An exposed stretch of β-strand poses a mixed chemical problem: its backbone needs hydrogen-bond partners, while its side chains range from greasy to charged. Such a site, flanked by acidic residues, faced a nanobody on the urease accessory protein UreE from Alphaproteobacteria. The structures and outcomes here were all computed, and no affinity was measured.

Target sequence: MTTLPTAHRYHSHGHAAASGRVALTYEDRFLRRKTLLTEEGTRILVDLPKTTSLDHGGVLLLEDGREITVIAAAEPLLQVTAEHLPRIAWHIGNRHTPCQIEDTRLLIQPDHVIKQMLTLLGATVTEVSEPFTPEGGAYGHGRTHGHDHSHPHAHDHAQDHSHNHDGAHSHAHDH

Starting nanobody: EVQLVESGGGLVQAGGSLRLSCVASGIFRGFNVAAWYRQPPGNERDWVATIRPGSTNYADSVKGRFTVSRDNAKNTLYLQMNSLEPEDTATYYCWDQKEDIWGQGTLVTVSS

A model of the two together, with the target as the first chain:
């Protein structure tokens, strides 16, 4: 039995020439150490120095030099549309619900209670199966409200989490 | 401790069908991402099929002939194998991603 191909490093931006792809749902993209199955049927070990959010389009670097692209897998979601969409988004955020915000719609994970609330607020809620990349990603889950949160500093590099890009490789839906 | 046990293998003539089962025992919260592999005699273990929430995927050699499914009320993963060929002869193993465990295997022999 040979050792699994192992990744100890992750880069949030990768090249389209990666040698493989792993499709992960939102909950499965926040991990430190786990055996994953690529779309090509290869098992790989992910063993990162710390729990990391693996974003769509990011790259796991295997020890043997291969690169595996992380793809957000299609998963059951609720699509939310409304005349006053920013107000709807505020209510979703007030409940600490992960939310993908687009110009004309919101996406959230299935939740019967929130669906009922949104319908009463005048939103149209329908079921869809799509990749889920909510605002703040998985990293925002670790913040404890009201406790001392001693993150050391803001990074000086450019952050593109606050804008939507419709590049082909950032919205791959090939299921 | 969680264990996986495959069953349903046996001898079948080419063109025949078999249904394999993989039953999880112990404290097990159901299959989420799981896969079937097979090991032909004297060869390495090859991927056959994967099941994920909302999707399935298959090796090219089995597409259209094999179907993976699950019944989490019974903690069971299935592989329906139709139109079997002698090249499908192998020991078949199930694998669960969450627990990172394998079953012991069930032998499928397809005679010509």
């Amino acid at each position: 039995m040979t050792t699994l191909p192992t990744a100890h490093r992750y880069h949030s931006h990768g090249h389209a020439a990666a040698s493989g792809r792993v499709a992960l749902t939102y909950e499965d993209r926040f991990l430190r150490r786990k055996t994953l199955l690529t779309e090509e049927g290869t098992r790989i070990l992910v063993d990162l120095p710390k729990t990391t959010s693996l974003d769509h389009g990011g790259v796991l670097l295997l020890e043997d030099g291969r690169e595996i692209t992380v793809i957000a897998a299609a998963e059951p979601l609720l699509q939310v549309t409304a005349e006053h969409l920013p107000r709807i988004a505020w209510h979703i955020g007030n409940r600490h619900t992960p939310c993908q915000i687009e110009d004309t719609r919101l996406l959230i994970q299935p939740d019967h209670v929130i669906k009922q609330m949104l319908t009463l607020l005048g939103a149209t809620v329908t079921e869809v199966s799509e990749p889920f990349t909510p605002e703040g990603g998985a990293y925002g889950h670790g913040r404890t409200h009201g406790h001392d949160h001693s993150h050391p500093h803001a990074h000086d590099h450019a952050q593109d989490h606050s804008h939507n890009h419709d590049g082909a490789h950032s919205h791959a839906h090939d299921h | 401790e969680v264990q996986l046990v495959e069953s349903g293998g046996g001898l079948v003539q080419a063109g025949g069908s078999l249904r394999l089962s993989c039953v999880a025992s112990g404290i097990f919260r159901g299959f989420n991402v799981a896969a079937w592999y097979r090991q032909p005699p004297g060869n390495e273990r090859d991927w056959v099929a994967t099941i994920r929430p909302g999707s399935t995927n298959y090796a090219d050699s089995v597409k259209g002939r094999f179907t993976v499914s699950r019944d989490n009320a019974k903690n069971t993963l299935y592989l329906q194998m139709n139109s079997l060929e002698p090249e499908d002869t192998a020991t078949y193993y199930c694998w669960d991603q969450k627990e990172d465990i394998w079953g012991q295997g069930t032998l499928v022999t397809v005679s010509s």

Numbering runs sequentially along each chain and follows no antibody scheme. Initially, the binder's Trp95 in CDR3 lay across the target's Thr35, Leu37 and Arg43. The binder's framework residues Tyr37, Trp47 and Trp102 met the target around Gly41 and Arg43. Each mutant was built from, and compared with, the best design so far, called the template.

## Mutant 1: N57S

The binder's Asn57, in CDR2, hydrogen-bonded to the backbone of the target's Glu39. With serine there, the prediction was essentially unchanged, and the template stayed. Ser57 made no lasting contact, suggesting that the bond contributed little.

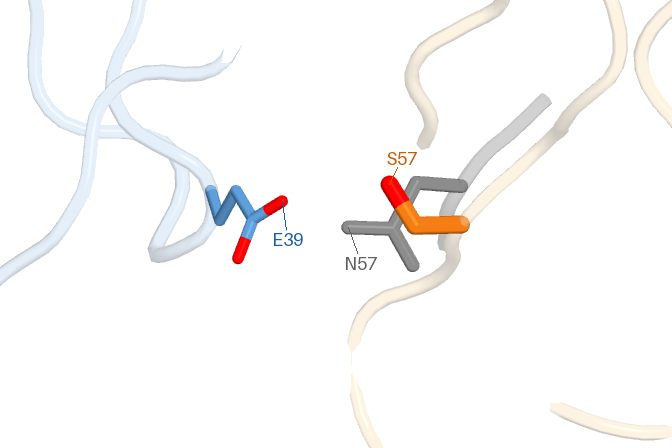
N57S beside the target's Glu39, with the old side chain gray, the new one orange and target residues blue. Only one of the repeated predictions is pictured each time, with dashes for its possible hydrogen bonds; the description keeps to bonds found in a majority of the models.

## Mutant 2: V33L

Val33, in the binder's CDR1, had no persistent contact with the target. Leucine came out ahead in the prediction, and this mutant became the template. Leu33 reached the target's Leu37, probably burying more nonpolar surface with its longer side chain. The gain came although the binder's Arg52 and Gln97 lost their hydrogen bonds to the Leu37 backbone, and Gln97 left the target's Leu36.

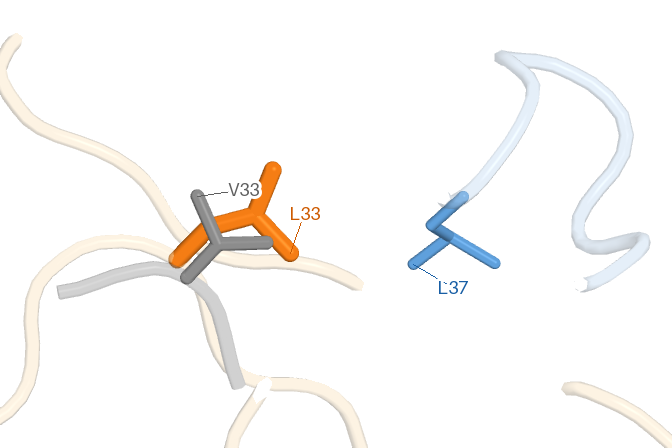
V33L with the target's Leu37.

## Mutant 3: A35G and P53R

The binder's Ala35 (CDR1) grazed the target's Leu37, and its Pro53 (CDR2) grazed the target's Ala74. The calculation strongly disfavored the pair, and neither was kept. No reliable binding pose emerged, so the contacts could not show whether the lost methyl group or the bulky new cation was responsible.

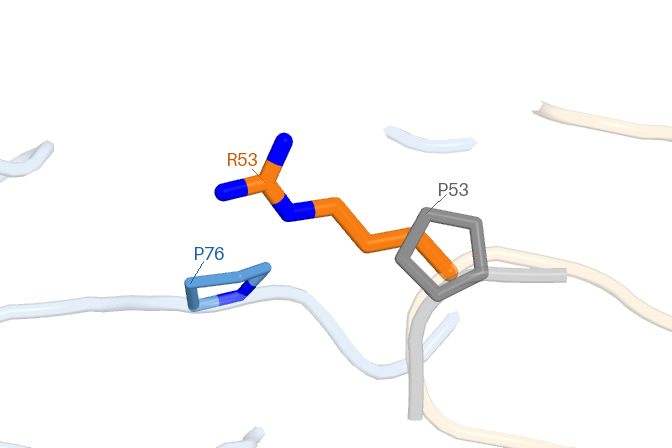
P53R laid onto the template's pose, with the target's Pro76.

## Mutant 4: W95F and Q97E

In CDR3, the binder's Trp95 covered the target's Thr35, Leu37 and Arg43, while its Gln97 hydrogen-bonded to the Thr35 backbone. This mutant fell far behind in the prediction and was dropped. It could not be placed confidently on the target. Phenylalanine offers a smaller ring, and glutamate lacks glutamine's hydrogen-bond donor, so either might have hurt.

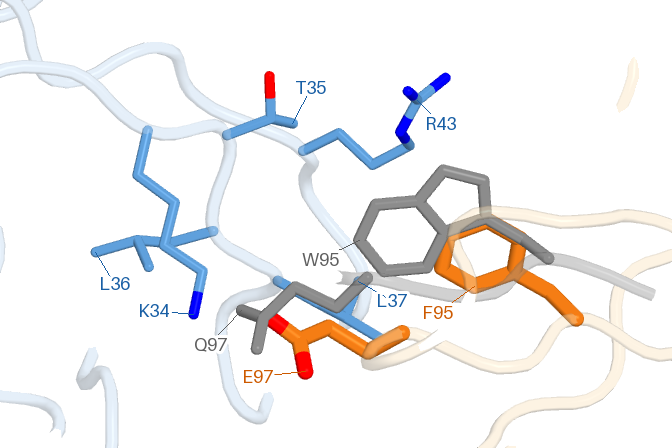
W95F and Q97E with the target's Lys34, Thr35, Leu36, Leu37 and Arg43.

## Mutant 5: G54V

Gly54, in the binder's CDR2, made no regular contact with the target. The calculation favored valine, which entered the template. Val54 nestled against the target's Ala74, Glu75, Pro76 and Ser129, apparently covering a patch that glycine had left bare. The binder's Pro53 also gained contact with the target's Thr25, while Arg52 regained its bond to the target's Leu37 backbone and Gln97 returned to the target's Leu36.

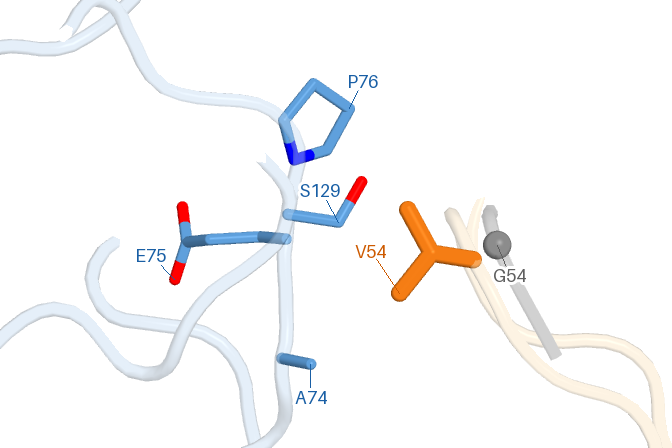
G54V with the target's Ala74, Glu75, Pro76 and Ser129.

## Mutant 6: P53S and V54T

The binder's Pro53 rested on the target's Thr25, and its Val54 on the patch around Ala74. The double mutant came out far behind in the prediction, leaving the template in place. Ser53 lost contact, and Thr54 only brushed the target's Ala74 and Ser129. The binder's Arg52 and Gln97 lost bonds to the target's Leu37 backbone, though Gln97 gained one to the Thr35 backbone. Threonine is shaped much like valine, so added polarity was a plausible cause, but neither mutation was tested alone.

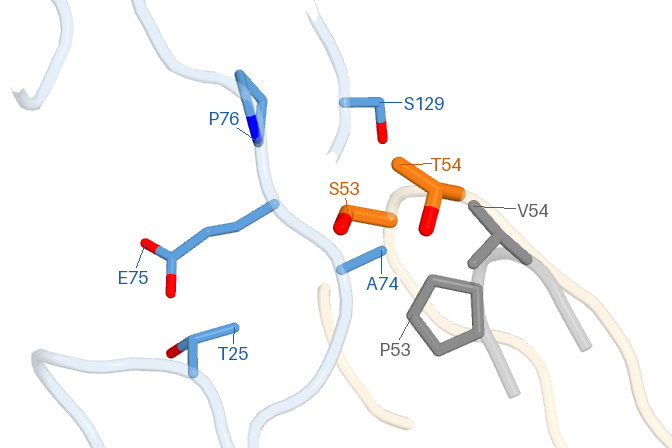
P53S and V54T with the target's Thr25, Ala74, Glu75, Pro76 and Ser129.

## Mutant 7: W95D

The binder's Trp95 spanned the target's Thr35, Leu37 and Arg43. Aspartate was heavily disfavored by the calculation and was not kept. The model found no convincing pose. Although a carboxylate could in principle pair with Arg43, it probably could not replace the broad surface of the indole ring.

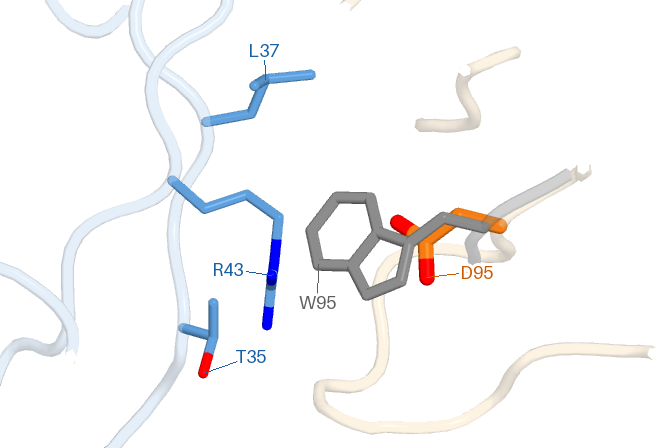
W95D laid onto the template's pose, with the target's Thr35, Leu37 and Arg43.

## Mutant 8: P53L and S55G

In CDR2, the binder's Pro53 touched the target's Thr25, while its Ser55 had no stable partner. Together the mutations came out ahead in the prediction, and both joined the template. Leu53 lay against the target's Pro76, taking over from the binder's Val54, and Gly55 made no lasting contact. The binder's Arg52 lost its hold on the target's Ala23 and Leu37 backbone. Leucine's nonpolar reach or glycine's freedom to shape the turn could have explained the gain.

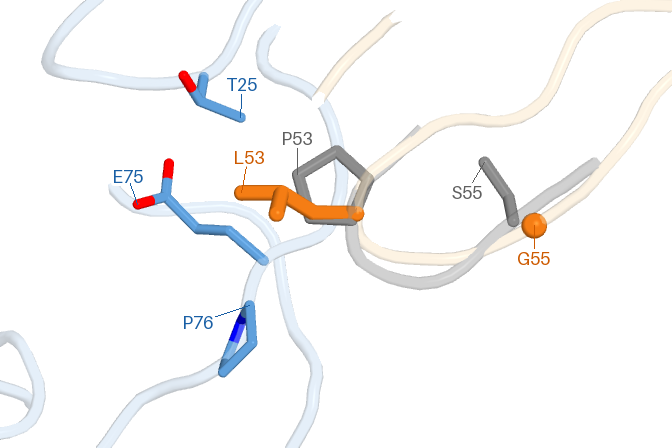
P53L and S55G with the target's Thr25, Glu75 and Pro76.

## Mutant 9: N57R and W95D

The binder's Asn57 bonded to the target's Glu39 backbone, and its Trp95 lay over Thr35, Leu37 and Arg43. The prediction put this pair far behind, so the template stood. No trustworthy pose was found. W95D alone had done the same, so little could be learned about arginine at position 57.

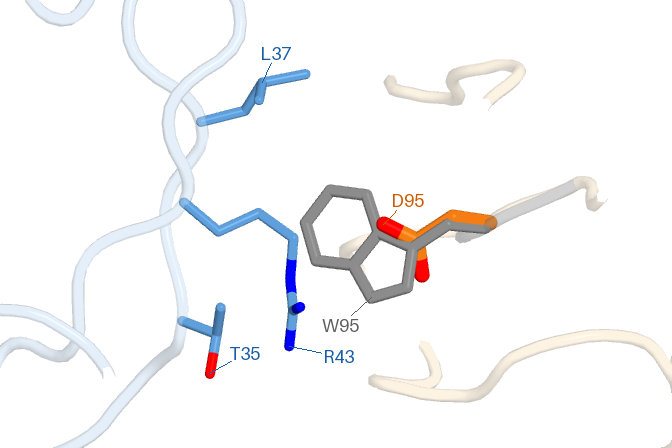
W95D laid onto the template's pose, with the target's Thr35, Leu37 and Arg43.

## Mutant 10: L33V and V54G

The binder's Leu33 touched the target's Leu37, and its Val54 met the target's Ala74, Glu75 and Ser129. Restoring both starting residues was strongly disfavored by the calculation, and the template was retained. Val33 only skimmed Leu37, and Gly54 only skimmed Ala74. The shorter residues presumably gave up nonpolar packing at both sites.

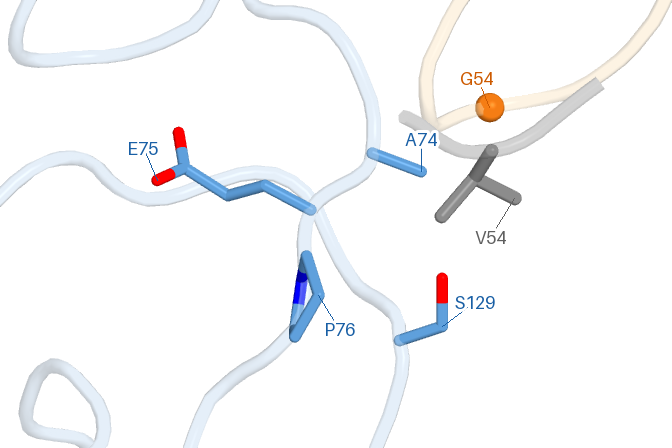
V54G with the target's Ala74, Glu75, Pro76 and Ser129.

## Mutant 11: W95D

This mutation was repeated on the current template, where the binder's Trp95 still covered the target's Thr35, Leu37 and Arg43. It came out far behind in the prediction and was discarded. Again no dependable pose emerged, suggesting that the revised CDR2 could not compensate for the missing ring.

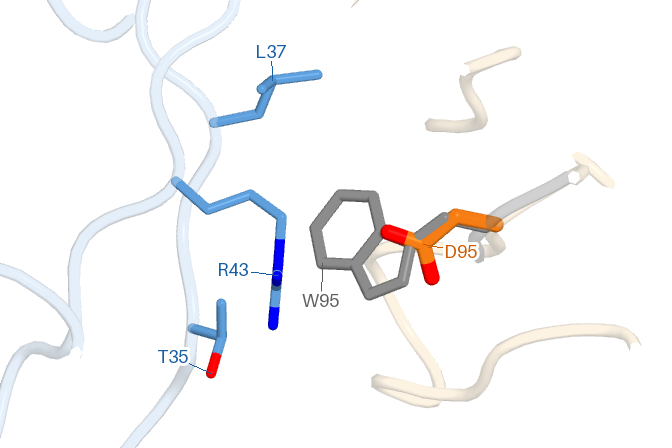
W95D laid onto the template's pose, with the target's Thr35, Leu37 and Arg43.

## Mutant 12: A35G

The binder's Ala35 made only glancing contact with the target's Leu37. Glycine was sharply disfavored by the calculation, so alanine stayed. Gly35 had no consistent contact, and CDR3 shifted its hold: Gln97 left the target's Leu36 and Leu37 for the Thr35 backbone, while the Lys98 backbone bonded to the target's Lys34. So small a lost contact hardly explained the drop. Glycine may have loosened the binder's own strand beside CDR3.

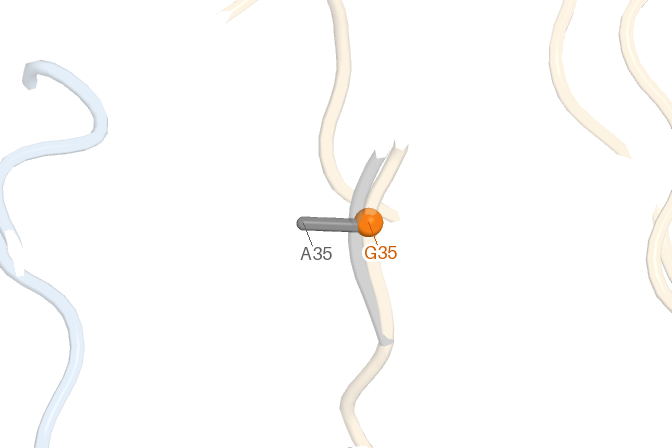
A35G, with the old binder laid onto the new pose and no target residue close enough to draw.

## Mutant 13: N57E and K98T

The binder's Asn57 bonded to the target's Glu39 backbone, and its Lys98, in CDR3, brushed the target's Lys34. The prediction was about level with the template, which was kept. Glu57 sat near the like charge of Glu39, and Thr98 still only brushed Lys34. Both positions seemed tolerant, although opposing effects could have cancelled.

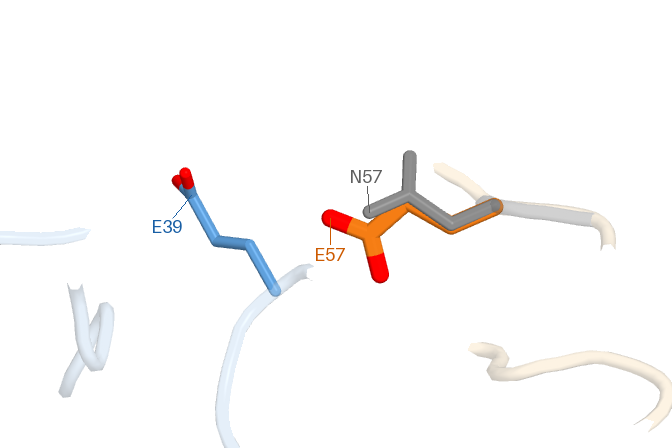
N57E with the target's Glu39.

## Mutant 14: R52Y and D100E

The binder's Arg52 (CDR2) by now had no steady partner. Its Asp100 (CDR3) touched and hydrogen-bonded to the target's Thr35 and formed a salt bridge with Arg43. The calculation favored this mutant, making it the template. Tyr52 lightly touched the target's Ala23 and Glu39. Glu100 lay along the target's Lys34 and Thr35, moved the salt bridge to Lys34, and bonded to both the side chain and backbone of Thr35. The backbones of the binder's Gln97 and Lys98 also gained bonds to Lys34. Glutamate's extra reach may have seated CDR3 better along the strand, but its effect was not separated from tyrosine's.

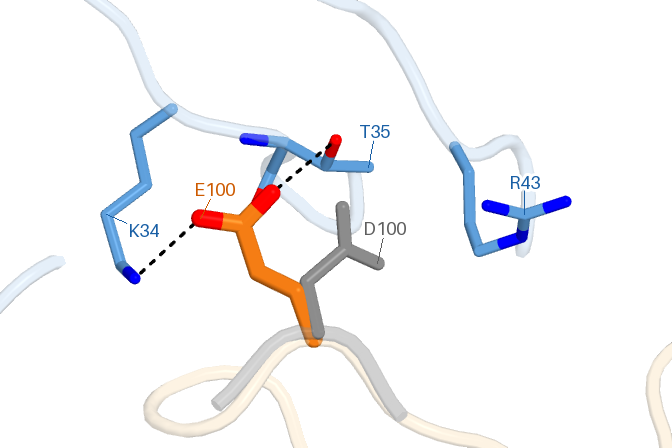
D100E with the target's Lys34, Thr35 and Arg43.

## Mutant 15: V54P

The binder's Val54 sat against the target's Ala74, Glu75, Pro76 and Ser129. Proline landed far behind in the prediction and was rejected. Pro54 merely grazed Ala74, and the binder's Trp95 lost contact with the target's Leu37. Proline is also nonpolar, but its ring constrains the backbone and may have kept the loop from settling onto the patch.

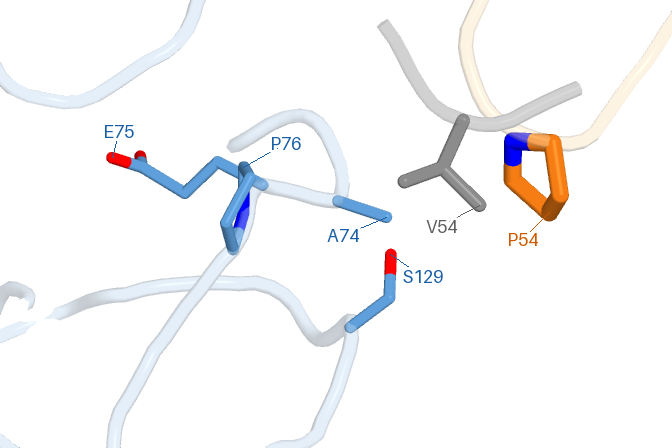
V54P with the target's Ala74, Glu75, Pro76 and Ser129.

## Mutant 16: V54G

The binder's Val54 again started against the target's Ala74, Glu75, Pro76 and Ser129. The calculation disfavored glycine, and valine remained. Gly54 kept only a faint contact with Ala74, supporting the inference that valine's side chain supplied useful packing.

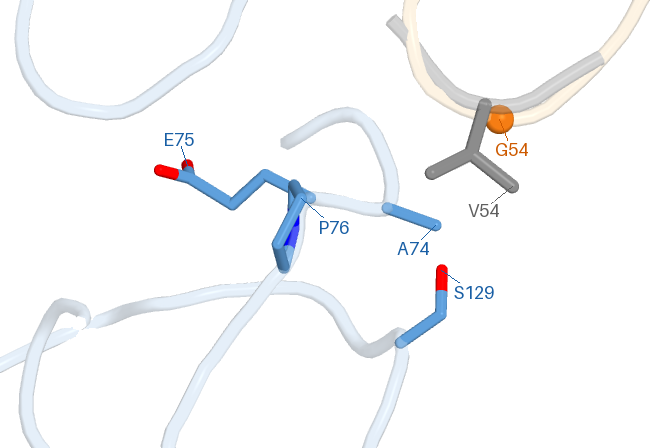
V54G with the target's Ala74, Glu75, Pro76 and Ser129.

## What the target wants

The best design was mutant 14, carrying V33L, R52Y, P53L, G54V, S55G and D100E. It came out far ahead of the start in the prediction, with a confidently modelled interface.

Final nanobody: EVQLVESGGGLVQAGGSLRLSCVASGIFRGFNLAAWYRQPPGNERDWVATIYLVGTNYADSVKGRFTVSRDNAKNTLYLQMNSLEPEDTATYYCWDQKEEIWGQGTLVTVSS

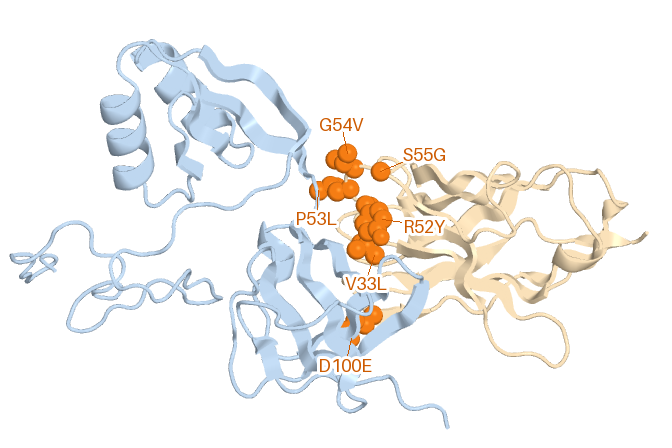
The final complex, with the target pale blue, the binder pale orange and side chains that differ from the start as orange spheres.

The predictions favored nonpolar cover in two places. Around the target's Thr35, Leu37 and Arg43, they favored the broad ring of the binder's Trp95, with Leu33 reaching Leu37 and Ala35 retained. At the target's Ala74, Glu75, Pro76 and Ser129, they favored the compact, branched Val54. Its neighbor Leu53 covered the target's Thr25 and Pro76, though it was tested only alongside Gly55.

The favored design also met the target's strand from Lys34 to Leu37 with polar partners, the binder's Gln97, Lys98 and Glu100. Salt bridges joined Glu100 to the target's Lys34 and Lys98 to the target's Glu27, though their individual worth was not established. The framework contacts around the target's Gly41 and Arg43 were never tested, and binder position 57 appeared permissive.

The calculation argued against aspartate at binder position 95, glycine at 35, and glycine or proline at 54. It also disfavored the pairs W95F with Q97E and P53S with V54T.